Minibinder variants against a peptidase M16 domain

The binder covers an exposed β-sheet edge, the adjoining sheet face and a nearby helical segment of a peptidase M16 C-terminal domain-containing protein from Micrococcales. Its first strand pairs with that edge through backbone hydrogen bonds, while its second helix lies across the sheet. All structures and binding effects here are computed predictions, so experiments could show something different.

Target sequence: MLLGGRGPAAGDPRRFTMSVLNAVLGGGMSSRLFQEIREKRGLAYSTYSFSAGYTEAGIFGLYAGCTPARVAEVVGLMDEQWRLLAEEPLSDGELRRAVGQLSGQLVLGLEDTSSRMARLTRSEIATGELWTLEETLAAVRAVTADEVAALAADLRSRPRSLVVVGPFEHDLAGELLAGLA

Starting binder: GDDDDNDDGLKIMIVVLVNADDKKMEKKMDKLIDKLLKKYAKNLNGKYKKTYFKDKDGKDRIAYLLTIELPGSKKAKKKFAFKVLKAMNDLYDQ

Structure prediction before any mutation:
């Protein structure tokens, strides 16, 4: 299932804040979605957050793969983690860990020549600027907890869509609303 | 059924959340959902349900609940779900 809405466009100045937000929310095994939904409760076999920027628009979303019986509970947990991120700024410790994780992923991605060329090309096309690894890392390290919370709040304040694909043996509409209520 | 390639076994359920106090956005969303149902569910008698509720934060929300049974492959239905999500997001800029 997908819970999502508007995200930053490719050239949005908040794109680095968006990257840090995803690292905290759903960017790996230490992320909030993974810990709260998969690790602690075993409710989903896969869960993450994502963003995709286009020239004039973007998408931000949360994903979980679960059985139909778990949909309402998982939807509620996904929305709760989004709400908490918007309302409760990160501690300095959590922010530094997320920045460190994201920085390490950026460095490791550049050891692959194809990934390195793809990243440089996408950055120049999207922003009209060529960014070095050092400039990108500096921008990520400059992200503040208040910026992450403000972005999470802005994204959540907009119309949101929940999309479920699968076999449905009963009326899921009531269960989906209960998960969001 | 007439079709064993999973058309009858796969549904797309879409829930769209709009702030109940944003009447301008509500009107835009009503029109967009009508357009989506006419374009993609015309021959399948697509319907939606509009429900008002209070979320966990105590804010009044509108939920548009759409259930669409589309012919086609599982891949085509997933591609359609992405198009719907993008169309809803594009509406916010208007």

Each variant makes one swap in the working design, the best binder up to that point.

1. M13->I. Binder M13, in the first strand, pairs its backbone with target V164 and rests against F168, L172 and L176. The swap is predicted to be beneficial and enters the working design. Isoleucine keeps these contacts and adds target A173, while binder V18 reaches target P159 and binder T67 hydrogen-bonds to target D171. A β-branched hydrophobic residue probably suits both the strand and this nonpolar patch.

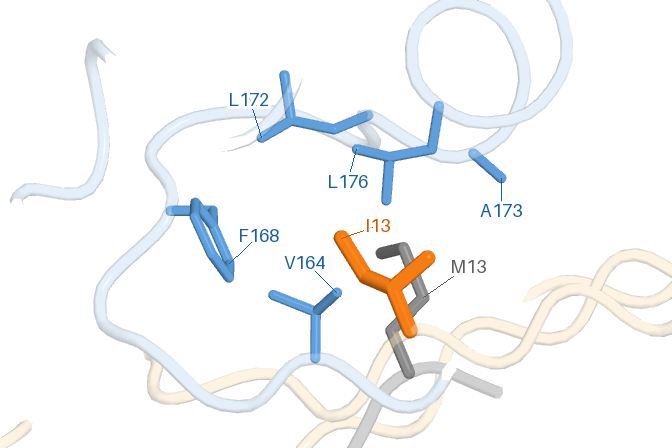
M13->I, with the old side chain in gray, the new one in orange, and target V164, F168, L172, A173 and L176 in blue. In every panel, a dashed line is a polar contact in that particular model; the text counts only contacts that most of the models share.

2. I13->Q. Binder I13 sits among target F168, L172, A173 and L176. The modelled interface deteriorates sharply, and isoleucine stays. Glutamine hydrogen-bonds to target D171 and the L172 backbone but loses A173 and L176. The new bonds apparently cannot repay the cost of putting an amide in hydrophobic surroundings.

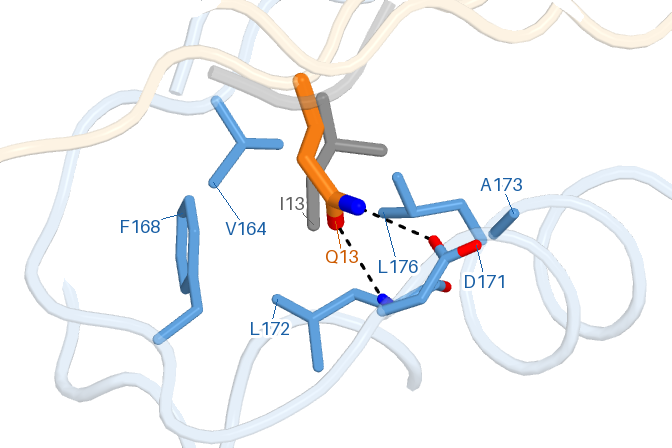
I13->Q with target V164, F168, D171, L172, A173 and L176.

3. V16->I. In the binder's first strand, V16 only grazes target R160 and S161. The predicted effect is neutral, so valine remains. Isoleucine makes the same marginal contacts, suggesting that its extra carbon has little to engage.

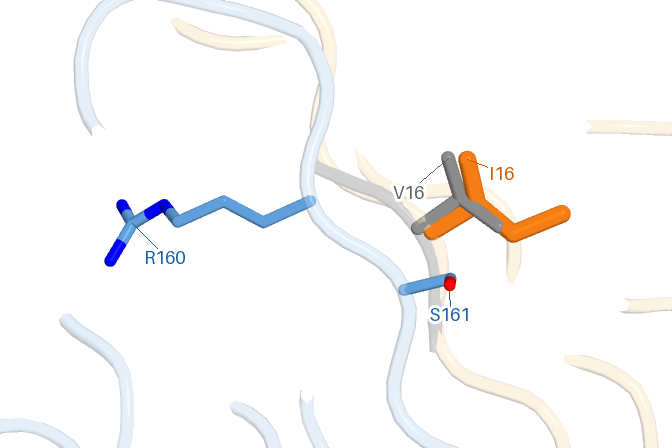
V16->I beside target R160 and S161.

4. M25->Q. Binder M25, in the first helix, leans on target P159. The modelled interface is essentially unchanged, and the swap is not kept. Glutamine also reaches P159, so this contact may depend more on side-chain length than on polarity.

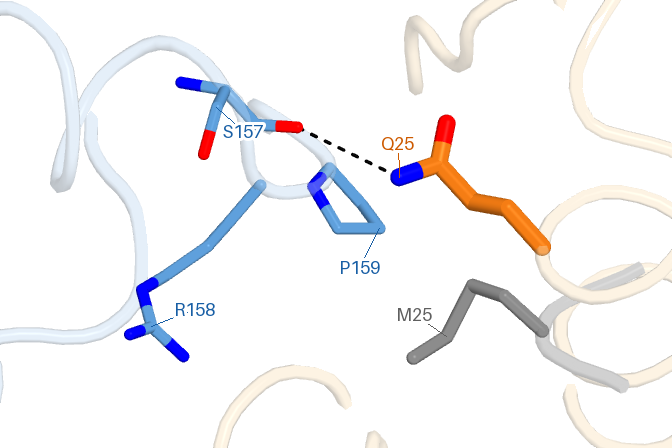
M25->Q with target S157, R158 and P159.

5. N89->G. From the binder's second helix, N89 hydrogen-bonds to the backbone of target R6 and G58 and touches R6 and I59. The modelled interface improves, and G89 is carried forward. Glycine gives up those bonds and merely brushes target G5 and R6, while binder L10 gains target V165. The local contacts do not explain the benefit, though removing the side chain may let the binder settle differently.

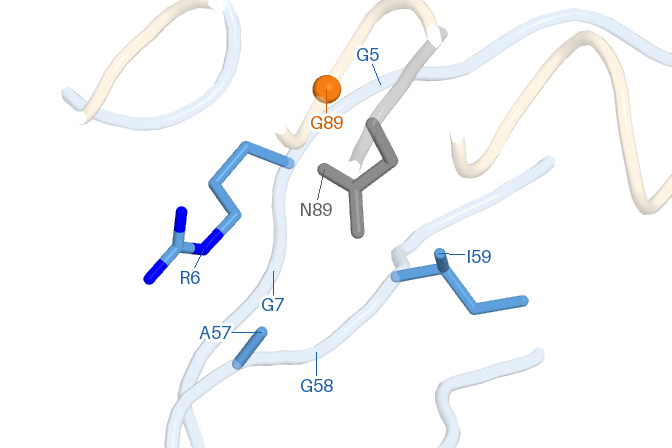
N89->G near target G5, R6, G58 and I59.

6. V16->I. With G89 in place, binder V16 still makes only faint contact with target R160 and S161. Here the swap is predicted to be deleterious and is dropped. Isoleucine sits more firmly against S161, but binder L10 loses target V165 and binder K86 loses target I59. Small shifts elsewhere may offset the local gain.

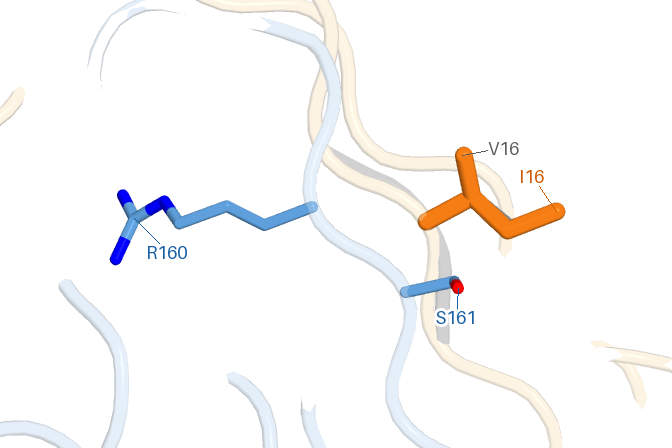
V16->I alongside target R160 and S161.

7. A81->L. Binder A81 points from the second helix toward target V163 and touches it. The modelled interface deteriorates, so alanine is retained. Leucine reaches both V163 and V165, yet binder K86 and M88 lose target I59 and S161, respectively. The larger side chain plausibly props the helix away from the sheet.

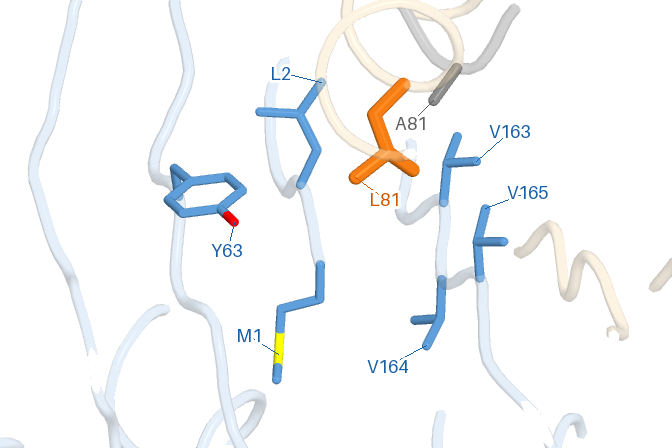
A81->L with target L2, Y63, V163 and V165.

8. L17->F. Binder L17, in the first strand, shares a backbone hydrogen bond with target R160 and lies against L180. This swap is predicted to be strongly deleterious and is discarded. Phenylalanine preserves both interactions, while nearby binder V15 loses target L177. The ring may be too bulky here, although the contacts hardly account for so large a penalty.

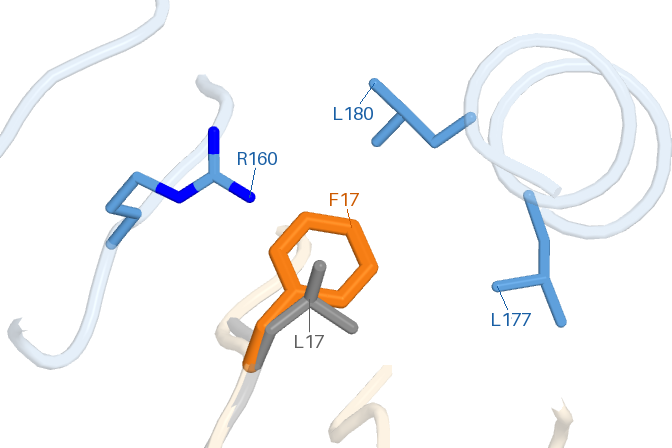
L17->F with target R160, L177 and L180.

9. I12->F. On the other face of the same binder strand, I12 meets target V165. The modelled interface deteriorates markedly, leaving I12 in place. Phenylalanine still touches V165, so the contacts offer no explanation. One possibility is that a compact, β-branched residue fits this strand position better.

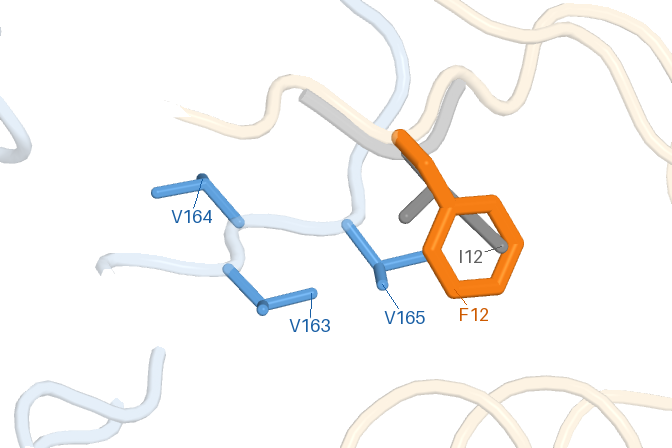
I12->F beside target V163, V164 and V165.

10. D5->S. Binder D5 lies in the N-terminal loop and has no lasting contact with the target. The change is predicted to be neutral and is not adopted. Serine finds no partner either, probably because this position lies outside the interface.

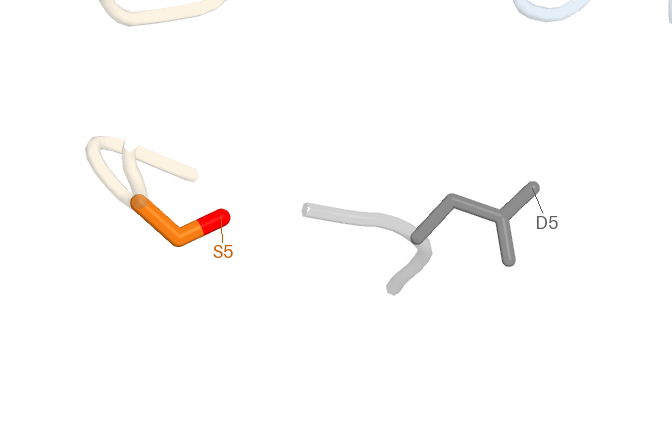
D5->S, with the old binder laid onto the new pose and no target residue near enough to draw.

11. F82->L. In the binder's second helix, F82 covers target L2 and F50. The modelled interface holds about level, and the working design keeps phenylalanine. Leucine touches the same pair, although binder L10 loses target V165. Hydrophobic character seems sufficient here, with no evident need for a ring.

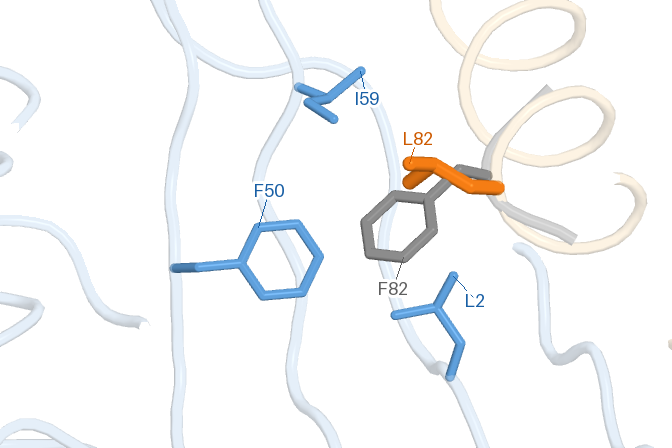
F82->L with target L2, F50 and I59.

12. L17->M. Binder L17 pairs with the backbone of target R160 and contacts L180. The prediction is deleterious, so leucine stays. Methionine keeps both interactions and adds target L177, and binder K56 forms a salt bridge with target E80. These gains leave the result unexplained. Since phenylalanine also fares worse, leucine's particular shape may matter, and flexible methionine may cost more to hold still.

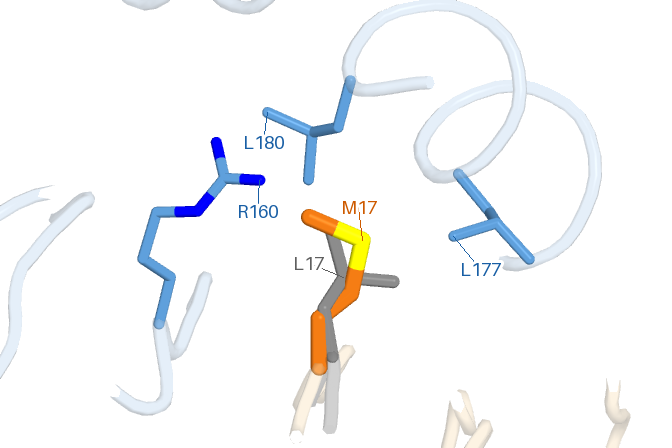
L17->M with target R160, L177 and L180.

13. M88->V. Binder M88, late in the second helix, touches target S161. Valine is predicted to be beneficial and joins the working design. It retains S161 and also meets target P159. A short, branched side chain likely fits against the proline ring while giving up less freedom than methionine does.

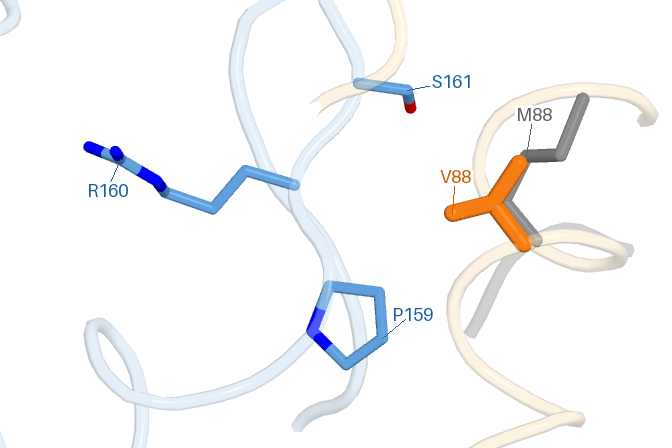
M88->V with target P159, R160 and S161.

14. K78->E. Binder K78, early in the second helix, has no consistent target partner. Reversing its charge is predicted to be neutral, and lysine remains. Glutamate only skims target V165. Neither residue forms a salt bridge with the target, which may be why charge matters little.

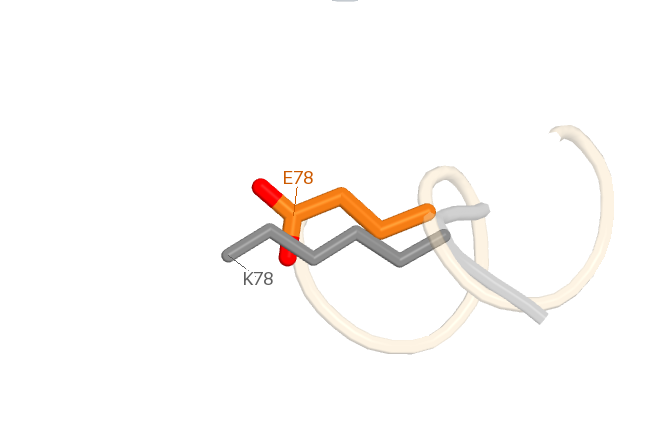
K78->E, with no target residue close enough to be shown.

15. V16->I. In the working design that now includes V88, binder V16 lightly touches target R160 and S161. The modelled interface neither improves nor deteriorates appreciably, and valine is kept. Isoleucine settles against S161 and binder N19 hydrogen-bonds to the backbone of target S157, but binder V18 loses target P159. Across the backgrounds tested, this swap seems to trade contacts without a net benefit.

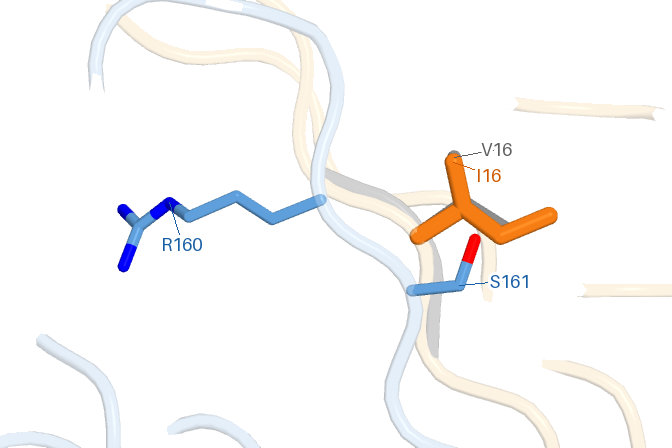
V16->I next to target R160 and S161.

16. L85->F. Binder L85 projects from the second helix onto target L2, G4 and I59. The modelled interface improves, and the swap is adopted. Phenylalanine keeps those partners and adds target L3 and V163. Elsewhere, binder N19 bonds to the target S157 backbone and binder K78 reaches target V165, while binder F82 and V84 lose target F50 and V163, respectively. Because target G4 has no side chain, it probably leaves a hollow in the sheet that a flat ring can fill.

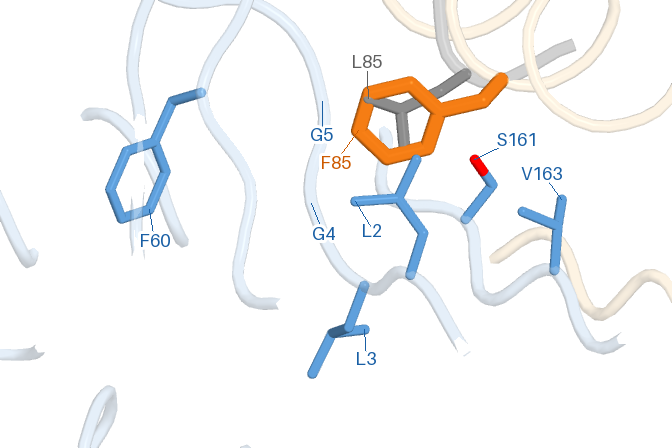
L85->F with target L2, L3, G4, F60 and V163.

The best design overall combines M13->I, L85->F, M88->V and N89->G. Its modelled interface is greatly improved over the start and is predicted with confidence.

Final binder: GDDDDNDDGLKIIIVVLVNADDKKMEKKMDKLIDKLLKKYAKNLNGKYKKTYFKDKDGKDRIAYLLTIELPGSKKAKKKFAFKVFKAVGDLYDQ

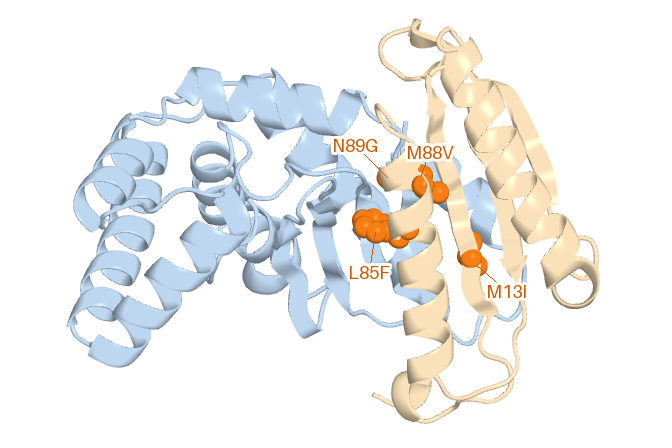
The final complex, with the target in pale blue, the binder in pale orange and the side chains that differ from the start as orange spheres.

For this target, the predictions favor a binder that extends the sheet and covers the nonpolar surface on either side. Binder K11, I13, V15 and L17 supply backbone hydrogen bonds to target G166, V164, L162 and R160, respectively. Along that binder strand, branched aliphatic side chains are preferred: isoleucine at 12 against target V165, isoleucine at 13 in the patch around target F168 and L176, and leucine at 17 beside target L180. Valine is enough at 16.

In the binder's second helix, the predictions favor size matched to the available space: alanine at 81 over target V163, phenylalanine at 85 over target G4, valine at 88 by target P159, and glycine at 89 near target R6. Binder position 82 accepts leucine or phenylalanine, and positions 5, 25 and 78 tolerate the swaps tried. The predictions argue against glutamine at 13, phenylalanine at 12 or 17, methionine at 17 and leucine at 81, even where those side chains add contacts.